# Stepwise replacements in a minibinder against a clostridial phage tail protein

The target was a phage tail protein from Clostridia, possibly a single domain of it.

Target sequence: MAVYFGTNKVLDNGVAGTSLVLGHADTHSANGTDPITPESIGAAPTQHTHTYAAVPTVQTVTIPVSGWTSYSFGCTQTVSVTGMRGTSLVIVTAHPDSYDPYMAARVRCTVQGWEALTFSSRRIPSEDLMVNVMILG

Starting binder sequence: SFLEDMRKFLAEQGINVDFRDPEQVREFFYNHPGLANLFEWAFEDMEKKGEEPELAARSKQILAEVRAERAAAQ

Computed backbone of the complex, before any changes:
């Protein structure tokens, strides 16, 4: 049975145990991390930043009515989304001004890619759509 | 045809699937759960229009099995 390890360099070396991402020297071989994030310094400043994978970002993205490609199974459009990756955790919602036409065309986000999202629909929407994209990690 | 359009769309996304090979279809749905609803729509339309309806029905069944397997694994 495989046991999972949550994180690495939380430094069970105890003292601080609290740091994370790059420079987290699980390798320790170089003591490459900032070894001294003493919490006593009110601190917590440097470390957790590691645990905290990324600051969420929010963007409003336009899906222009002219950008849809029709296939026999529906319509699709890929739009540029800064920071997007195929493995990102993302939430996509229709902007309030676009909710009705978004739902009427049955739009959904169907593919996540590098710097891009693909949306699919049953029919071409009646107007340009705006969606809010929040990338969480 | 539906199958050719599906392959064309997927190829533009860097994804290659032979829908006549059940194991490739299963792997596709397992690896790309975000496309499940889109292709479920497509297979339903294929059945309604009589375009390769047996293949469409089989593909929908494979999707249902993948969804059940993923649910059981959690």
């Amino acid at each position: 049975m495989a046991v999972y390890f949550g994180t690495n360099k939380v430094l069970d070396n105890g003292v601080a145990g609290t740091s994370l991402v790059l420079g987290h020297a699980d390798t320790h071989s170089a003591n490459g991390t900032d070894p001294i994030t003493p919490e006593s310094i009110g601190a917590a400043p440097t470390q957790h930043t590691h645990t905290y994978a990324a600051v969420p970002t929010v963007q409003t993205v336009t899906i222009p009515v002219s950008g849809w490609t029709s296939y026999s199974f529906g319509c699709t459009q890929t739009v540029s989304v800064t920071g997007m990756r195929g493995t990102s955790l993302v939430i996509v919602t229709a902007h309030p001004d676009s909710y009705d036409p978004y739902m009427a065309a049955r739009v959904r986000c169907t593919v996540q890619g590098w710097e891009a999202l693909t949306f699919s629909s049953r029919r071409i929407p009646s107007e340009d759509l705006m969606v809010n994209v929040m990338i969480l990690g | 045809s539906f199958l050719e359009d599906m392959r064309k769309f997927l190829a533009e996304q860097g994804i290659n699937v032979d829908f006549r090979d059940p194991e490739q279809v299963r792997e596709f749905f397992y690896n790309h759960p975000g496309l499940a609803n889109l292709f479920e729509w497509a297979f339903e339309d294929m059945e309604k229009k009589g375009e390769e309806p047996e293949l469409a029905a089989r593909s929908k069944q494979i999707l249902a099995e993948v969804r059940a397997e993923r649910a059981a694994a959690q």

All structures and binding effects described here were predicted by computation, and none was measured.

## Step 1: F2L, D5E, M6Y, Q13E

All four replacements fell in the binder's first helix. The starting design had no reliable pose on the target, so the old residues had no assignable contacts.

The predicted effect was negative. The variant could not be placed with confidence either, leaving no contacts to explain the decline. The starting design remained the parent.

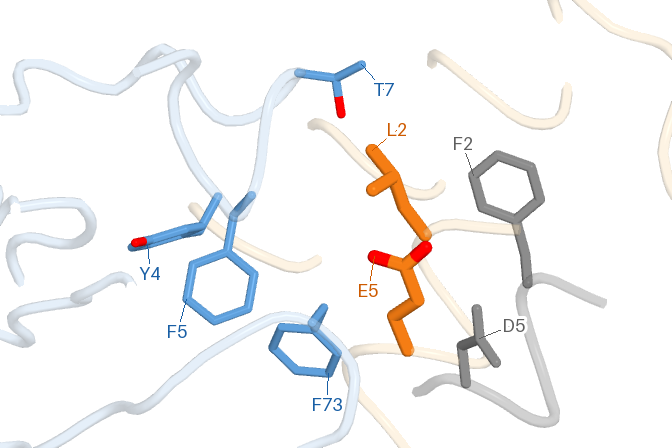
Binder replacements D5E and F2L near target Y4, F5, T7 and F73, with old side chains gray, new ones orange and target residues blue. Dashes in these pictures mark polar contacts in a single prediction; the text goes by what most predictions agree on, which may be fewer bonds.

## Step 2: K8R, F9L, Q13M

These replacements also lay in helix 1, where the parent's contacts were still undefined.

The modelled interface improved greatly, and the variant became the parent. A confident pose emerged, with binder R8 against target Y71, L9 against target Y71, F73 and T76, and M13 against target V111. Leucine may have fitted beside the aromatic rings better than phenylalanine, and methionine offered valine a less polar partner than glutamine. No single replacement could be credited.

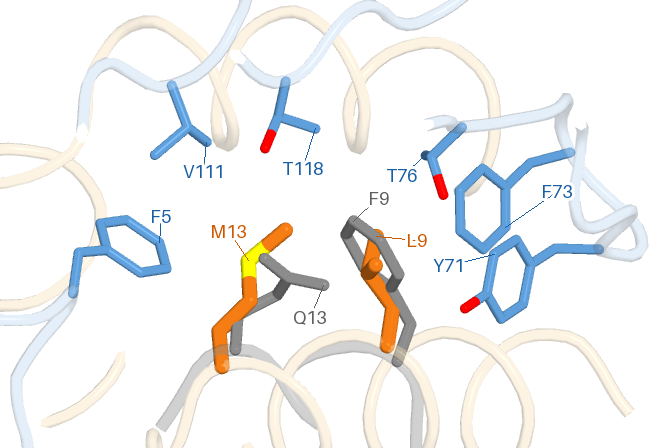
Binder F9L and Q13M with target Y71, F73, T76 and V111.

## Step 3: I15M, G34S, N37H, F39R

Binder I15 sat in a loop with no lasting target contact. In helix 3, G34 grazed target T110, N37 grazed target R108, and F39 packed against target F73.

By the model, this variant was far less likely to bind, and it was dropped. It had no dependable pose. Arginine at 39 put a charge where two aromatic rings had met, a plausible cause, though crowding at 34 or 37 was also possible.

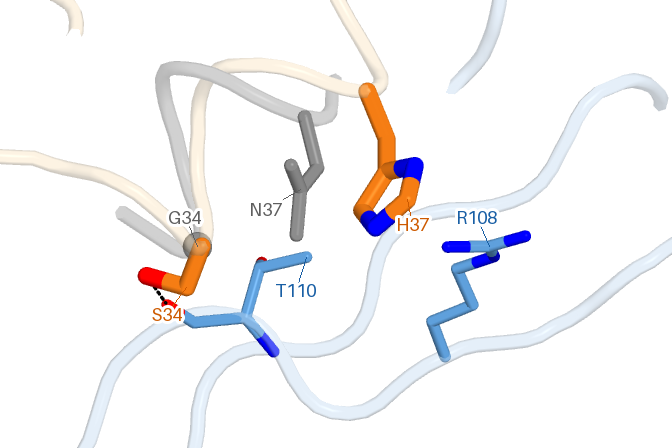
Binder N37H and G34S with target R108 and T110.

## Step 4: D5N, G14L, Y30T

Binder D5 lay against target Y71 and F73 and hydrogen-bonded to target S72, including its backbone. G14 in the loop and Y30 in helix 2 had no persistent target contacts.

The modelled interaction got much weaker, and the parent was retained. No confident placement survived. Asparagine is neutral and a poorer hydrogen-bond acceptor than aspartate, which may have loosened the link to S72. Losing a loop glycine or a large tyrosine could also have disturbed the binder's fold.

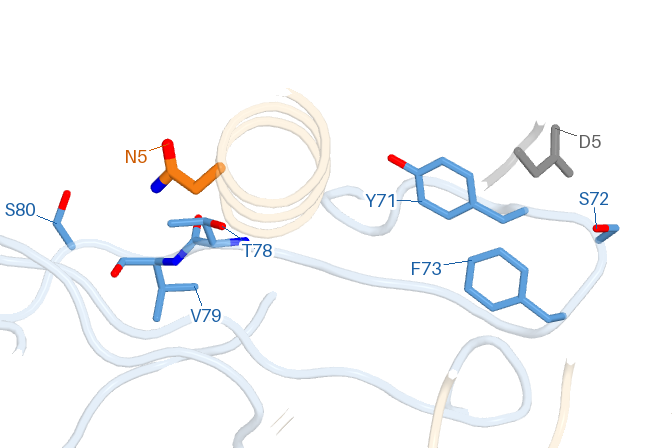
Binder D5N with target Y71, S72 and F73.

## Step 5: E12D, E23K, F43L

Binder E12, in helix 1, hydrogen-bonded to target Y71. Neither E23 in helix 2 nor F43 in helix 3 touched the target consistently.

The predicted effect was positive, and all three replacements were carried forward. The pose shifted, the shorter D12 only brushed Y71, and binder L9 lost target T76. K23 and L43 stayed out of contact. These changes did not explain the gain.

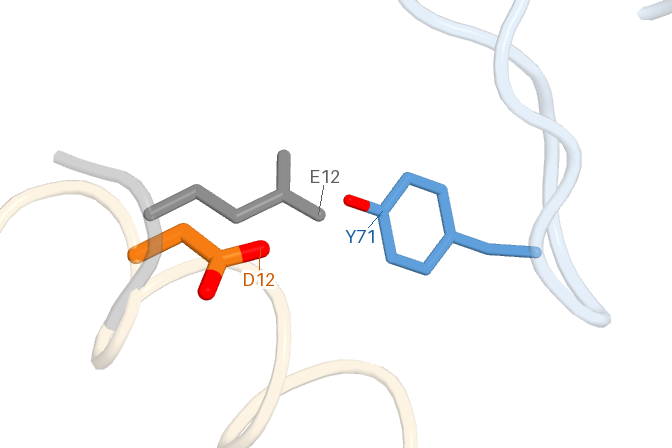
Binder E12D with target Y71.

## Step 6: G34S, L35V, A42I

In binder helix 3, G34 grazed target T110, L35 packed against target V111, and A42 rested on target F73.

The modelled interface deteriorated sharply, so the parent stood. S34 skimmed target T110, V111 and Q112, V35 hardly reached V111, and I42 still met F73. Binder R8 gained a hydrogen bond to the target S70 backbone, and binder L38 and W41 picked up target T110 and S120, respectively. However, D5 and L38 both lost F73, and L38 lost S120. Extra bulk at 42 and shorter reach at 35 may have unseated the helices.

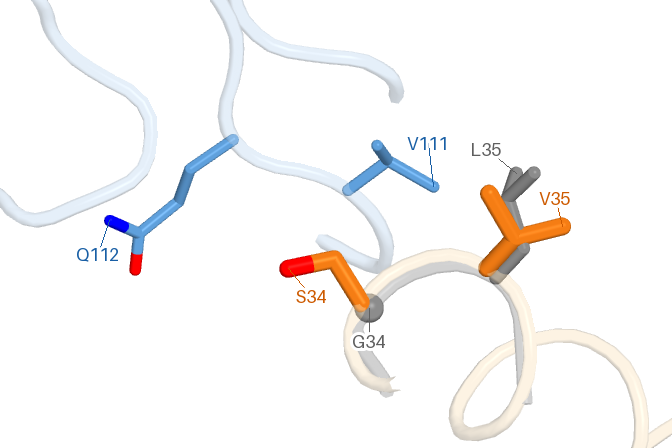
Binder G34S and L35V with target V111 and Q112.

## Step 7: L38I, F39Y, A42D

All three old residues, in binder helix 3, packed against target F73, and L38 also reached target S120.

Binding became much less likely by the model, and the variant, whose pose was uncertain, was set aside. Burying aspartate against a phenyl ring is costly, making A42D a reasonable suspect. Isoleucine's different branching and tyrosine's hydroxyl could have added to the mismatch.

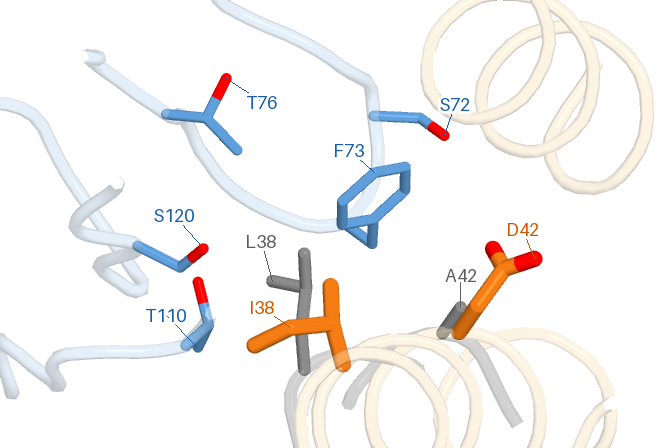
Binder L38I and A42D with target F73, T76 and S120.

## Step 8: R8K, L38F, W41F

Binder R8 lay against target Y71, and L38 against target F73 and S120. W41, in helix 3, spanned target R106, R108, S121 and R122.

The predicted effect was strongly negative, and nothing was kept. F38 spread over target F73, G74, T76, S120 and S121, and binder L9 regained target T76. Yet K8 only grazed Y71, and F41 kept the arginines but lost S121. Arginine and tryptophan offer broader flat surfaces than their substitutes, and that loss may have outweighed the wider contact at 38.

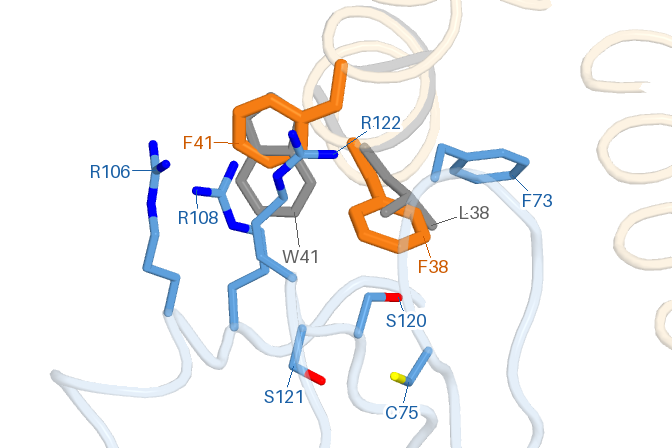
Binder L38F and W41F with target F73, R106, R108, S120, S121 and R122.

## Step 9: M6K, L35A, W41D

Binder M6, in helix 1, touched target F73, and L35 touched target V111. W41 covered target R106, R108, S121 and R122.

A much weaker modelled interaction followed, with no trustworthy pose, and the parent was unchanged. Each replacement removed hydrophobic surface or added charge. Aspartate might seem a natural partner for arginines, but it could not supply the broad ring they had packed against.

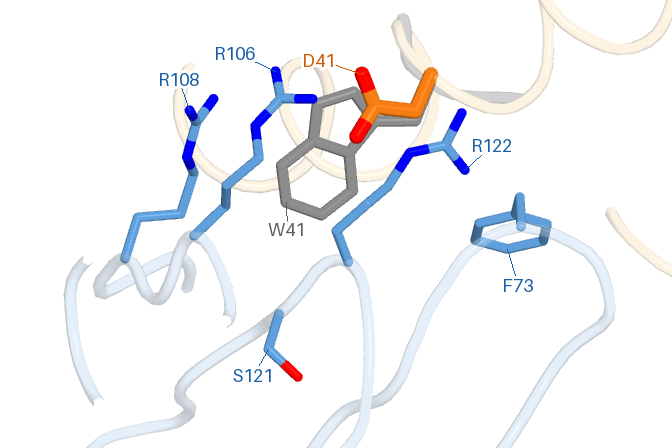
Binder W41D with target R106, R108, S121 and R122.

## Step 10: F2H, D5E, M13D, L38E

In helix 1, binder F2 packed against target S72 and F73, D5 bonded to S72 while touching target Y71 and F73, and M13 met target V111. Binder L38 contacted F73 and target S120.

The model rated the variant far less likely to bind, and it was discarded. Its placement was unresolved. Carboxylates at 13 and 38 probably suited their nonpolar partners poorly, while the longer E5 may have upset the hydrogen-bond geometry.

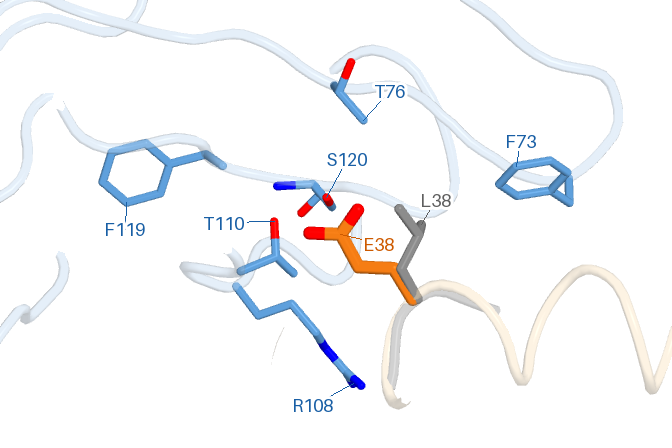
Binder L38E with target F73, T76, T110 and S120.

## Step 11: H32N, L38M, K48E, Q61R

Of these binder residues, only L38 consistently met the target, at F73 and S120. H32 lay in a loop, K48 in helix 3 and Q61 in helix 4.

The modelled interaction got stronger, and this variant became the parent. M38 extended across target F73, G74, C75, T76 and S120, while the other new residues stayed out of contact. Binder R8 gained a hydrogen bond to the target S70 backbone, L9 regained target T76, and W41 reached target S120. Flexible, unbranched methionine probably followed the strand surface well, although its contribution was not isolated.

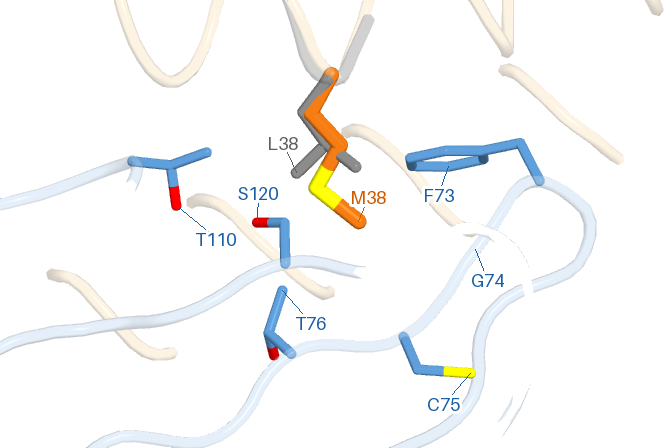
Binder L38M with target F73, G74, C75, T76 and S120.

## Step 12: L10A, N37D, E54K

Binder L10 in helix 1, N37 in helix 3 and E54 in helix 4 had no stable target contacts in this parent.

The predicted effect was essentially neutral, and the replacements were not adopted. D37 brushed target R108, while A10 and K54 made no steady contact. Binder M13 gained target T118, and W41 lost target S120. These positions appeared tolerant, and an acid near R108 brought no evident net benefit.

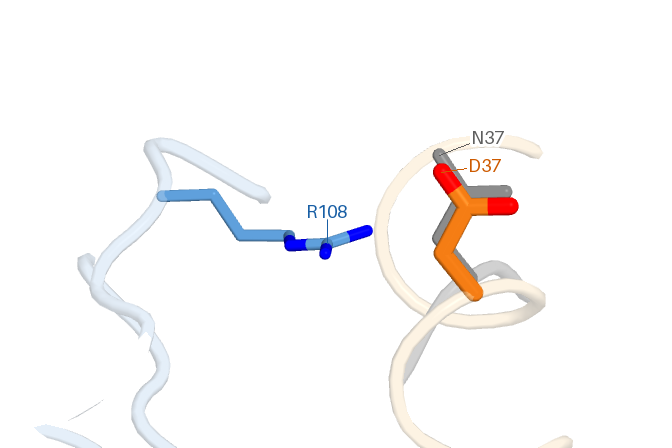
Binder N37D with target R108.

## Step 13: F2Y, D5A, D12E, M13N

Binder F2 packed against target S72 and F73, and D5 bonded to S72 and lay against target Y71 and F73. D12 now hydrogen-bonded to Y71, and M13 met target V111.

The modelled interface deteriorated greatly, and the parent stayed. Y2 and E12 preserved their predecessors' contacts, but A5 kept only F73 and N13 scarcely touched V111. Binder R8 also lost its bond to target S70. The missing hydrogen bonds and thinner packing on V111 were the likeliest causes.

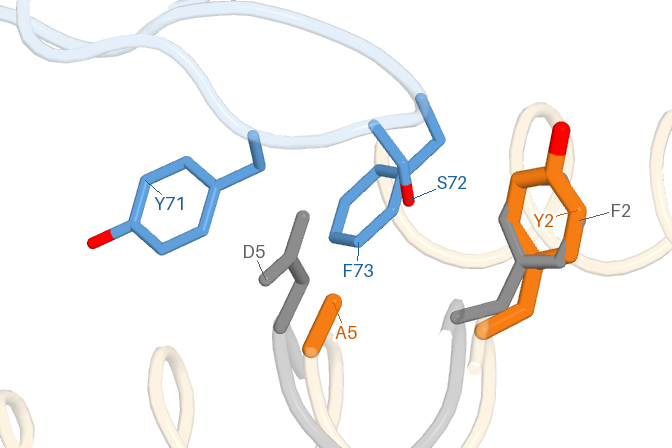
Binder D5A and F2Y with target Y71, S72 and F73.

## Step 14: M6L, L9V, M38H

All three binder residues touched target F73. L9 also met target Y71 and T76, and M38 ran along target G74, C75, T76 and S120.

The predicted effect was large and negative, so the variant was abandoned. No reliable pose remained. Valine may have been too short at 9 and histidine too polar and rigid at 38, while leucine changed the shape at 6.

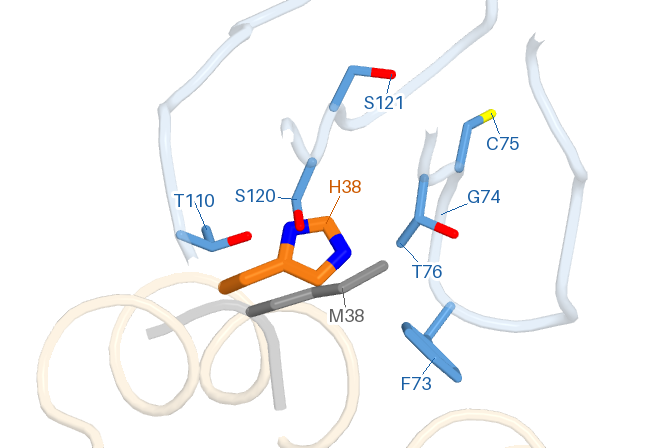
Binder M38H with target F73, G74, C75, T76 and S120.

## Step 15: F2I, D5L, L9H

Binder F2, D5 and L9 lined one face of helix 1, together contacting target Y71, S72, F73 and T76.

The modelled interaction weakened greatly, and the parent was kept. The variant could not be positioned confidently. Leucine at 5 could not hydrogen-bond to S72 through its side chain, and histidine at 9 brought polarity between aromatic rings. The new pattern of polar and nonpolar groups probably mismatched the target's.

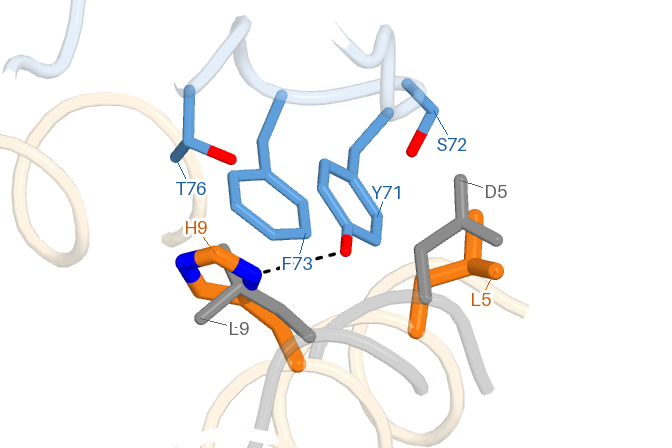
Binder L9H and D5L with target Y71, S72, F73 and T76.

## Step 16: F2L, M6Q, M38F, W41F

Binder F2 touched target S72 and F73, M6 touched F73, and M38 covered target F73 through T76 and S120. W41 lay against target R108, S120, S121 and R122.

This variant was much less likely to bind, by the model, and went no further. L2, Q6 and F38 kept the same partners. F41 met target R106, R108 and R122 but lost both serines, while binder R8 lost its bond to target S70 and L9 lost T76. The smaller ring at 41 may have mattered, but as in step 8 it arrived together with F38, so their effects could not be separated.

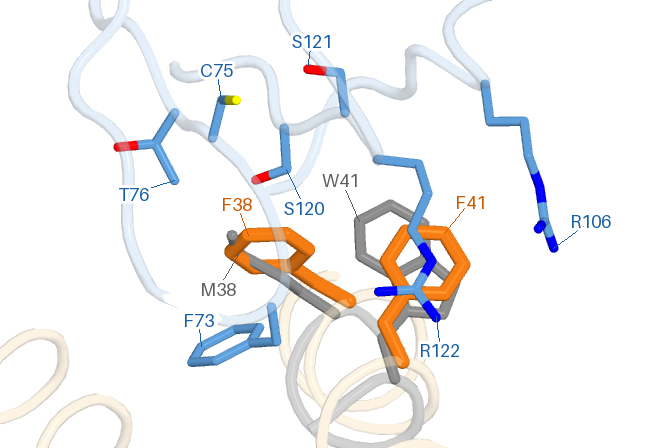
Binder M38F and W41F with target F73, T76, R106, S120, S121 and R122.

## Step 17: F2I, M6G, R8M, L35I

Binder F2 met target S72 and F73, and M6 met F73. R8 bonded to the target S70 backbone and packed against target Y71, while L35 contacted target V111.

The modelled interface became much poorer, and the parent was retained. I35 still packed against V111, but I2 and G6 only grazed their partners, M8 lost steady contact, and binder F39 came off F73. Helix 1 probably lost much of its grip, and glycine may also have destabilized it.

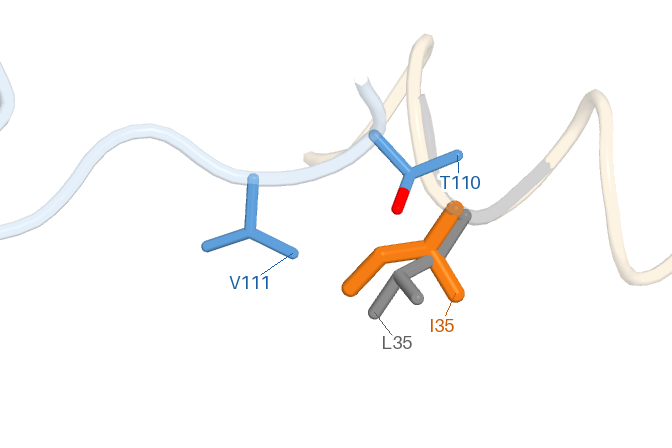
Binder L35I with target T110 and V111.

## Step 18: D5T, M13R, M38Y, A42D

Binder D5 bonded to target S72 and touched target Y71 and F73, and M13 packed against target V111. M38 covered target F73 through T76 and S120, and A42 rested on F73.

The predicted effect was heavily negative, with no credible pose, and the variant was rejected. Charges at 13 and 42 faced nonpolar partners, tyrosine added rigid bulk at 38, and threonine removed the carboxylate at 5. Any of these could have contributed.

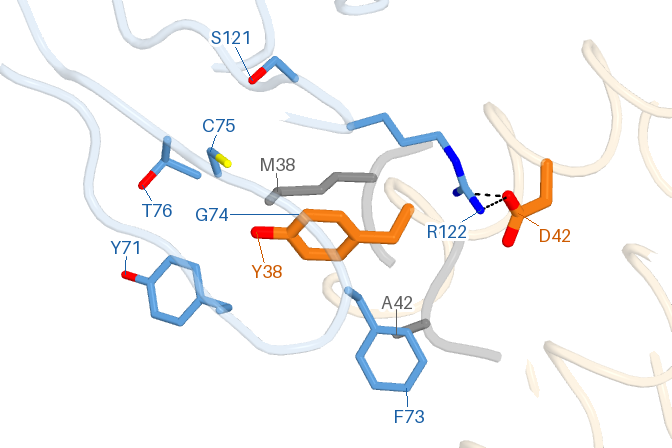
Binder M38Y and A42D with target F73, G74, C75, T76 and R122.

## What the predictions favored

The best design came from step 11 and carried the replacements of steps 2, 5 and 11. Its modelled interface was confident and far better than that of the start.

Final binder sequence: SFLEDMRRLLADMGINVDFRDPKQVREFFYNNPGLANMFEWALEDMEEKGEEPELAARSKRILAEVRAERAAAQ

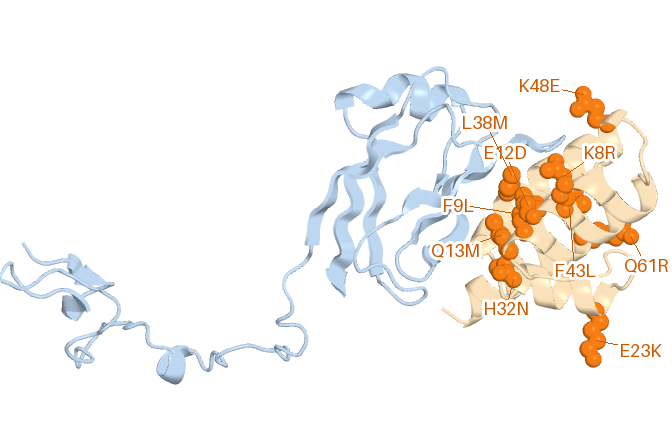
The whole final complex, with the target pale blue, the binder pale orange and side chains that differ from the start as orange spheres.

The predictions favored two helices enclosing target F73 with nonpolar side chains: binder F2, M6 and L9 from helix 1, and M38, F39 and A42 from helix 3. Flexible methionine at 38 and small alanine at 42 appeared to suit this space. Binder M13 and L35 provided the hydrophobic reach to target V111.

Polar groups were favored at the edges. Binder D5 hydrogen-bonded to target S72, R8 to the target S70 backbone, and D12 to target Y71. Binder W41 laid a broad ring against target R108, S120, S121 and R122, and binder D45 formed a salt bridge with R122.

The predictions disfavored new charges in the packing against F73 or V111, shorter side chains at 9, 13 or 35, and replacement of D5, R8 or W41. Because replacements always came in groups, these preferences were inferences from combinations, with no position tested alone.